# Side-chain replacements in a minibinder for a TetR-type protein

The target is an HTH TetR-type domain-containing protein from Bacillales: MSPRTKEQNEEIRKQRTQEIMQAAILVYAEKGYAASEIGEIAERAGLARGLVYHYFKNKQALFRELYEYMMDRTQRFTESHFEQEGSVFELFNRYARVVCDQVLEEPAVSLFYMRISMDVHYLYTDESFSPLEWAKSFMQPMAQAIVRGMDQETIRRGDASLMAMQFWGAVSQGMNYLNKLQQDLIAHGTSEPEIKKQLKSALDQVIESALAVIK

The starting minibinder has 65 residues: MKKLTAEVDADDPDFIAAIKEVQKEIRENGKDLEKFREIFREHGFEPVSDEVLEIIVDYFSLFLR

Computed backbone of the complex, before any changes:
């Protein structure tokens, strides 16, 4: 039998790593960091526990790599989005829609982002992570777009860094509100069409409130 | 033919349909950027670059459904 090529082994590794990370997001969204266990993550991924340990030394390493993967994914999208030309106000409108729609389509992802920022100290025990420096880097594409928008006269004049922080604050807290609303409606036994209707209405209000920051 | 950039309209039915087909393609056959380009073209989108296409696919296809 021919052994697998280096390229084939690398693809298998990427597939397994992604399966493990997807399972980890689901378990984390349900239980938080402390209650998340490698055994449950492995079971959710359809993999043996030993196989998960082959890819990740321990729970901390798994969630640190997952956090870094998720942050990079979001950063690349955000940078590419705000580099587009045209009305800057419309860029913000479209961005808010994209990220808020995630609550409706992938609630585990939005819950992950919300919870992980509070758990980051478990991932970097040597205090190498700086939440303030991360937030500045994440906000930079938005702040730069606001400067362009002020020059276009499509964004109100003001402190661009502050406006970017206020816009993102409105969006992120709006997503938290939408998550809680969805959970409450499900717990009440609300029908799926009515849940969708109420979430869409609330989502529109979240976006409108966030855009008011820069209007 | 619409340009496919990271300024997506998340409510565009053609975009939603393309992303769902990409998700299915990944689940069944794995990642193949040229196949994803074909899927988006079939739904009326021309990706502006391979880099942007990867960014969009990575962002919208995190979970395989």
């Amino acid at each position: 039998m021919s052994p697998r090529t280096k390229e084939q082994n690398e693809e298998i590794r990427k597939q397994r790593t992604q399966e493990i990370m997807q399972a980890a997001i689901l378990v984390y969204a349900e239980k938080g960091y402390a209650a998340s266990e490698i055994g449950e993550i492995a079971e959710r991924a359809g993999l043996a526990r030993g196989l998960v340990y082959h890819y990740f030394k321990n729970k901390q390493a798994l969630f640190r790599e997952l956090y870094e993967y998720m942050m990079d994914r979001t950063q690349r999208f955000t940078e590419s989005h705000f580099e587009q030309e045209g009305s800057v106000f419309e860029l913000f409108n479209r961005y808010a829609r994209v990220v808020c729609d995630q609550v409706l389509e992938e609630p585990a992802v939005s819950l992950f982002y919300m919870r992980i920022s509070m758990d980051v100290h478990y991932l970097y025990t040597d205090e190498s992570f700086s939440p303030l420096e991360w937030a500045k880097s994440f906000m930079q594409p938005m702040a730069q777009a606001i400067v362009r928008g002020m020059d276009q006269e499509t964004i109100r004049r003001g402190d661009a860094s502050l406006m970017a922080m206020q816009f993102w604050g409105a969006v992120s807290q709006g997503m938290n509100y939408l998550n809680k609303l969805q959970q409450d409606l499900i717990a009440h036994g609300t029908s799926e069409p009515e849940i969708k209707k109420q979430l869409k209405s609330a989502l529109d209000q979240v976006i409108e409130s966030a855009l008011a920051v820069i209007k | 033919m619409k340009k496919l950039t990271a300024e997506v309209d998340a409510d565009d039915p053609d975009f939603i349909a393309a992303i769902k087909e990409v998700q299915k393609e990944i689940r069944e056959n794995g990642k193949d950027l040229e196949k994803f380009r074909e899927i988006f073209r079939e739904h009326g989108f021309e990706p502006v670059s391979d880099e942007v296409l990867e960014i969009i696919v990575d962002y919208f296809s995190l979970f395989l459904r």

The site is mostly helical. Binder helix 3 lies against target R73, R76, F77 and V98, and the tail beyond it reaches target Q22, I25 and V109. A loop near the binder's N terminus runs past target H81 and R94 toward D101. All complexes here are modeled, so structures and binding outcomes alike are predictions rather than measurements.

## 1. A10V

Predicted affinity rises with A10V. Alanine in this binder loop touches only target V98, whereas valine also reaches R97 and D101, probably filling spare room along the target helix. This becomes the working design.

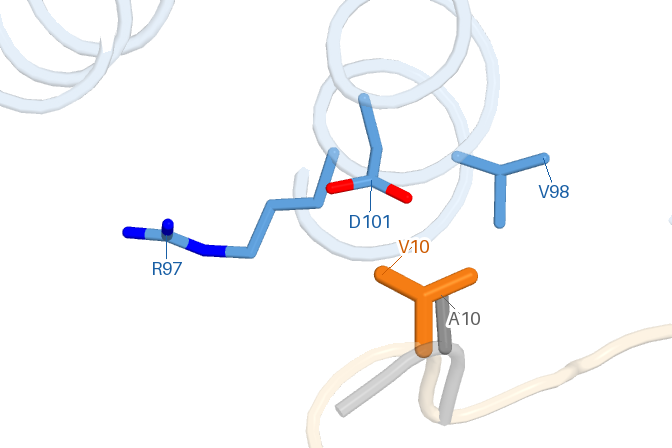
A10V beside target R97, V98 and D101, with the old side chain gray, the new one orange and target residues blue. Only one of the repeated predictions is pictured each time, with dashes for its possible hydrogen bonds; the text follows the consensus of the predictions, so the two can differ.

## 2. L62F and R65F

With L62F and R65F together, predicted affinity falls sharply. In the binder's tail, L62 nestles among target I25, M70, R73 and V109, while R65 only grazes target L26. The variant has no reliable placement. A rigid ring may fit the leucine's niche poorly, but neither replacement is tested alone, and both are dropped.

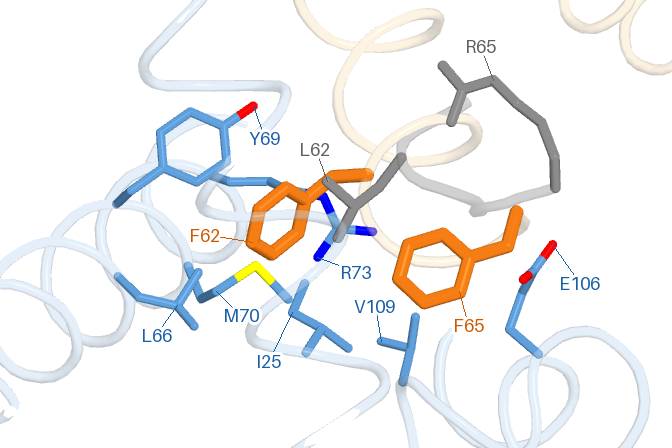
L62F and R65F overlaid on the earlier pose, near target I25, M70, R73 and V109.

## 3. A6L

A6L brings a large fall in predicted affinity. Binder A6 sits against target F77, S80 and H81, with a backbone hydrogen bond to H81. Leucine keeps those neighbors and adds target Q84, but the hydrogen bond disappears and the binder shifts. Binder T5 and E7 lose packing, and although E7 gains a salt bridge to target R94, binder D11 approaches the like-charged target E105. The loop seems unable to seat the extra bulk, so alanine stays.

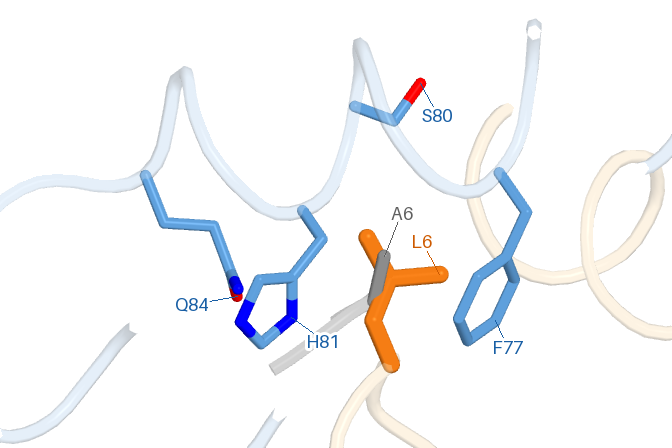
A6L against target F77, S80, H81 and Q84.

## 4. L64I

Predicted affinity is essentially unchanged by L64I. Leucine in the binder's tail rests on target Q22, which isoleucine only brushes, suggesting that this packing matters little. The working design keeps L64.

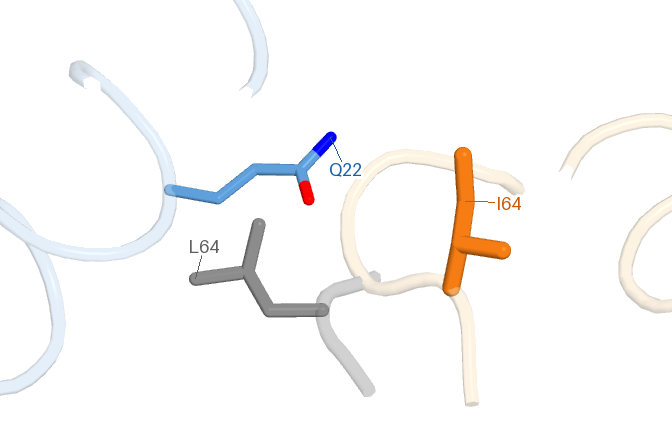
L64I near target Q22, with the old binder overlaid on the new pose.

## 5. D58Q

The replacement D58Q makes predicted affinity fall steeply. From binder helix 3, D58 forms a salt bridge with target R76 and a backbone hydrogen bond with R73. Glutamine lacks the charge that complements these arginines, a plausible cause, though the variant's position is too uncertain to confirm it. D58 is retained.

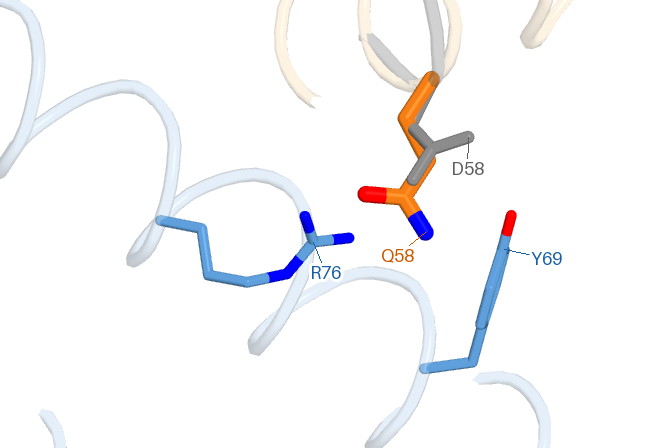
D58Q superimposed on the earlier pose, with target Y69 and R76.

## 6. D58Q and F60I

When D58Q is paired with F60I, predicted affinity falls far below that of the working design. Besides the charge, helix 3 loses a ring that lies on target F77 and V98, and no dependable complex emerges. Since D58Q alone is already damaging, the effect of F60I is unknown. Neither is kept.

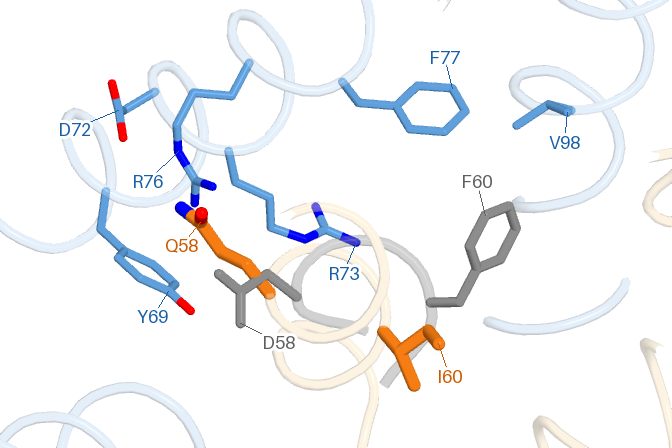
D58Q and F60I overlaid on the earlier pose, near target R73, R76, F77 and V98.

## 7. Q23R

Q23R leaves predicted affinity about level. From binder helix 1, both side chains only skim target E106, so the added charge yields no salt bridge. The working design is unchanged.

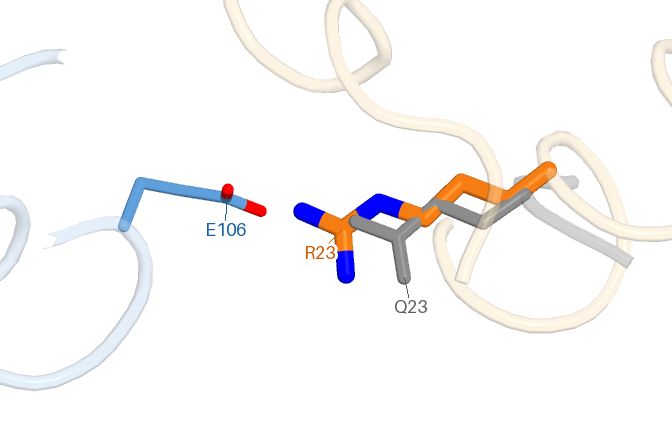
Q23R beside target E106.

## 8. Y59R

Predicted affinity falls heavily with Y59R. On binder helix 3, Y59 lies against target R73, F77 and V98 and makes a backbone hydrogen bond to R73. The variant cannot be placed with confidence, but arginine presumably suits neither the nonpolar surface nor the nearby positive charge. Tyrosine stays.

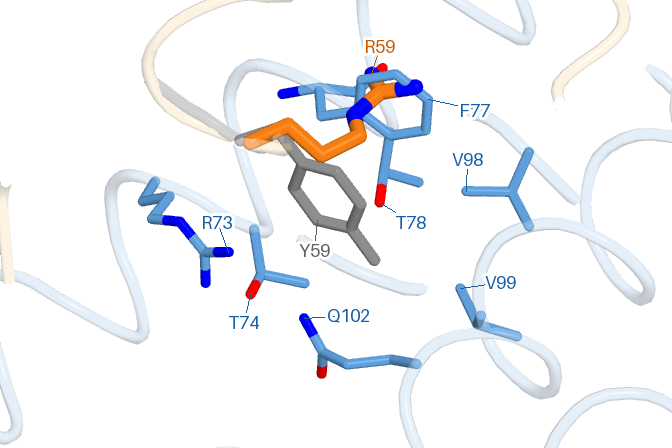
Y59R superimposed on the earlier pose, among target R73, T74, F77 and V98.

## 9. A6L and R65Q

Combining A6L with R65Q gives a steep fall in predicted affinity, and the binding geometry becomes uncertain. Binder A6 fits against target F77, S80 and H81, whereas binder R65 hardly reaches target L26. Judging from design 3, the leucine could be enough to explain the loss. The pair is discarded.

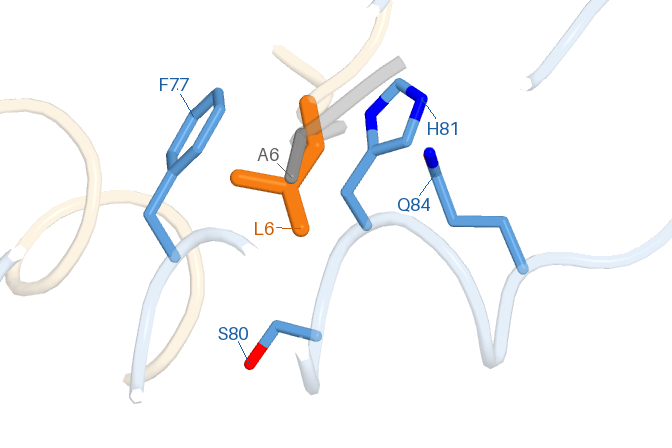
A6L with target F77, S80, H81 and Q84.

## 10. E7N

With E7N, predicted affinity rises. Glutamate in this binder loop leans on target H81, Q84, L91 and R94. Asparagine preserves the packing with H81, Q84 and L91 and engages R94 through backbone and side-chain hydrogen bonds. The shorter, neutral residue may let the loop settle better. N7 joins V10 in the working design.

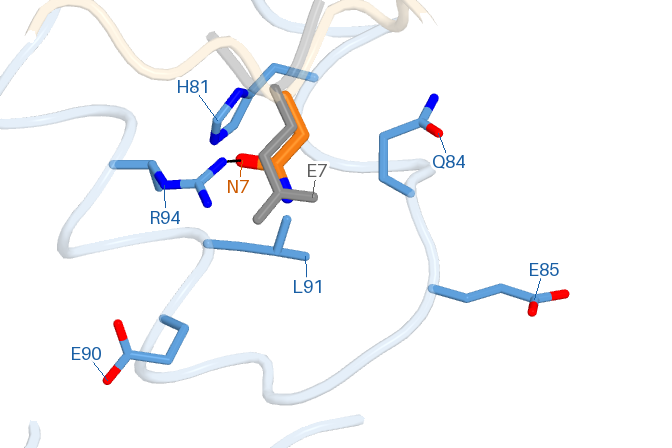
E7N among target H81, Q84, L91 and R94.

## 11. D9F and F63D

A large fall in predicted affinity follows D9F with F63D. Binder D9 touches target R94, and binder F63 covers target I25 and V109. The variant finds no settled orientation. Putting a carboxylate on a nonpolar patch is probably costly, but so might be removing one beside an arginine. Neither replacement is carried forward.

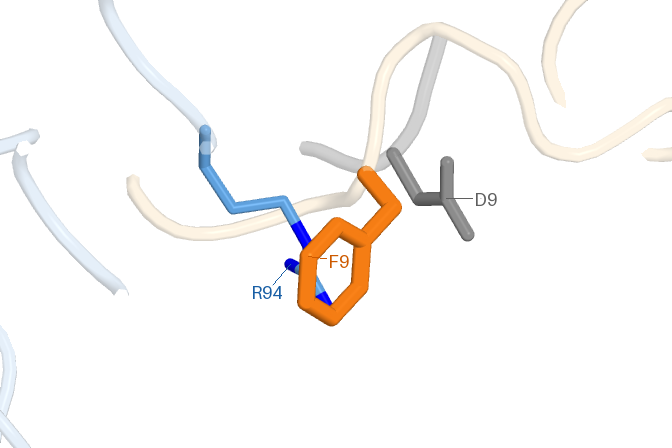
D9F overlaid on the earlier pose, beside target R94.

## 12. D58Y and F63Y

Predicted affinity falls sharply for D58Y plus F63Y. The first removes the binder's salt bridge to target R76, and the second adds a hydroxyl to the ring contacting target I25 and V109. Charge loss would agree with design 5, but the new contacts are uncertain and the effects cannot be separated. The working design stands.

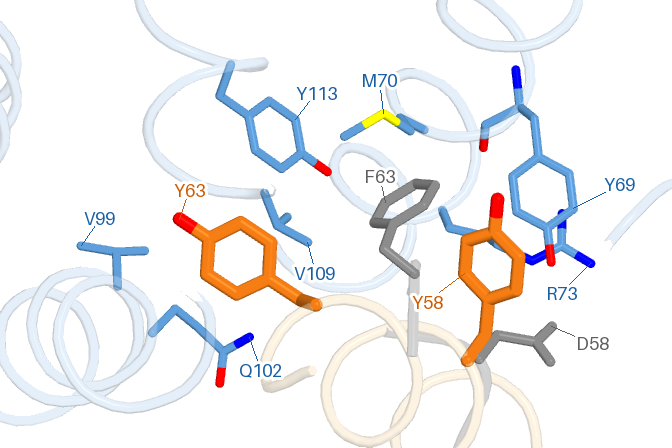
D58Y and F63Y superimposed on the earlier pose, near target Y69, R73, V109 and Y113.

## 13. I16R and Q23K

Together, I16R and Q23K make predicted affinity rise. Neither position on binder helix 1 has a persistent target contact beforehand. Now R16 forms salt bridges with target D101 and E105, and K23 with target E106, while binder L64 gains a backbone hydrogen bond to target Q22. Complementing this acidic patch is the likely benefit. Neither replacement is isolated, and Q23R suggests that charge at 23 is not sufficient by itself. Both enter the working design.

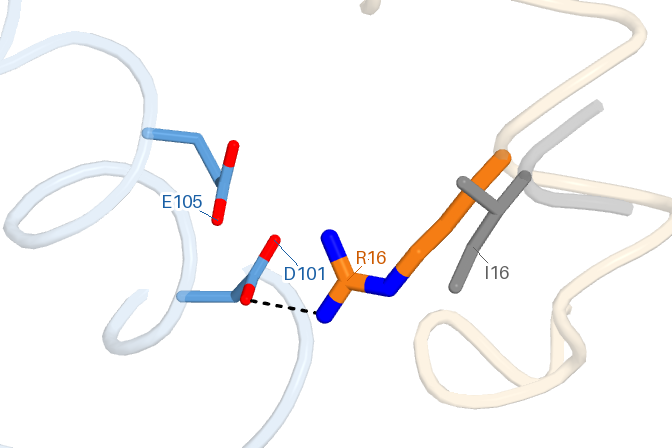
I16R with target D101 and E105.

## 14. Y59S

On making Y59S, predicted affinity falls a long way. In the working design, binder Y59 spans target T74, F77 and V98; with serine, the complex is poorly defined. Because a long charged residue and a small polar one both fare badly, the ring's packing is probably what matters. Y59 remains.

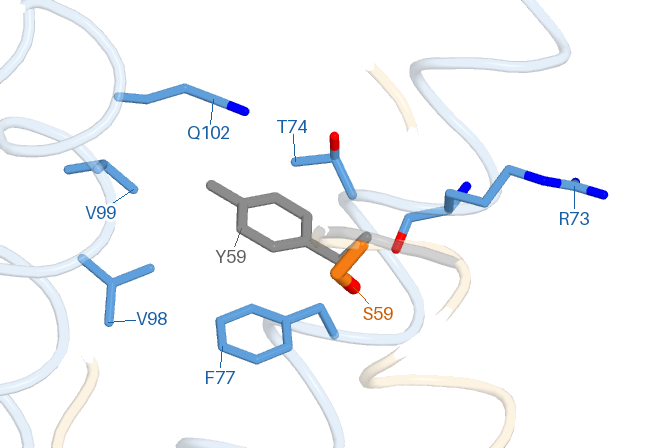
Y59S overlaid on the earlier pose, among target T74, F77 and V98.

## 15. N7L

Predicted affinity holds roughly steady with N7L. Leucine loses contact with target H81 and the side-chain hydrogen bond to R94, but lies against Q84, L91 and R94 and keeps the backbone bond. Binder V8 adds a backbone hydrogen bond to target R94, and binder R65 meets target Q22. These gains may offset the losses, and N7 is kept.

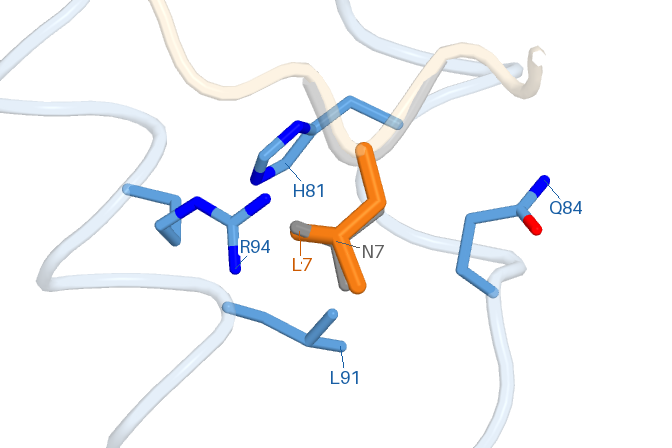
N7L among target H81, Q84, L91 and R94.

## What this target wants from a binder

The best is design 13, carrying E7N, A10V, I16R and Q23K, with a confidently modeled interface and predicted affinity far above the start: MKKLTANVDVDDPDFRAAIKEVKKEIRENGKDLEKFREIFREHGFEPVSDEVLEIIVDYFSLFLR

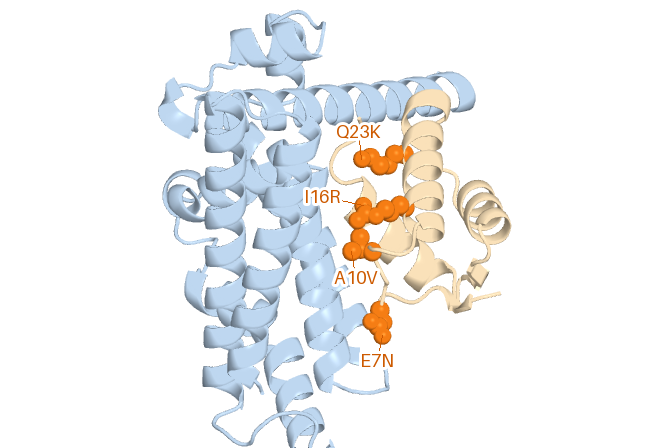
The final complex, with the target pale blue, the binder pale orange and side chains that differ from the start as orange spheres.

The predictions favor a nonpolar center over target F77 and V98, covered by the binder's aromatic Y59 alongside I55 and F60. In the tail, binder L62 and F63 cover target M70, I25 and V109, although F60, L62 and F63 are varied only in paired replacements. The binder's N-terminal loop does best with a small alanine at 6, valine at 10, and either asparagine or leucine at 7, both allowing a backbone hydrogen bond to target R94.

Around this center, the models prefer complementary charge: binder R16 and K23 opposite target D101, E105 and E106, and binder D58 near target R73 and R76, though the final model shows it only packing against R73. They argue against adding bulk at binder position 6, removing the acid at 58 or giving up the ring at 59.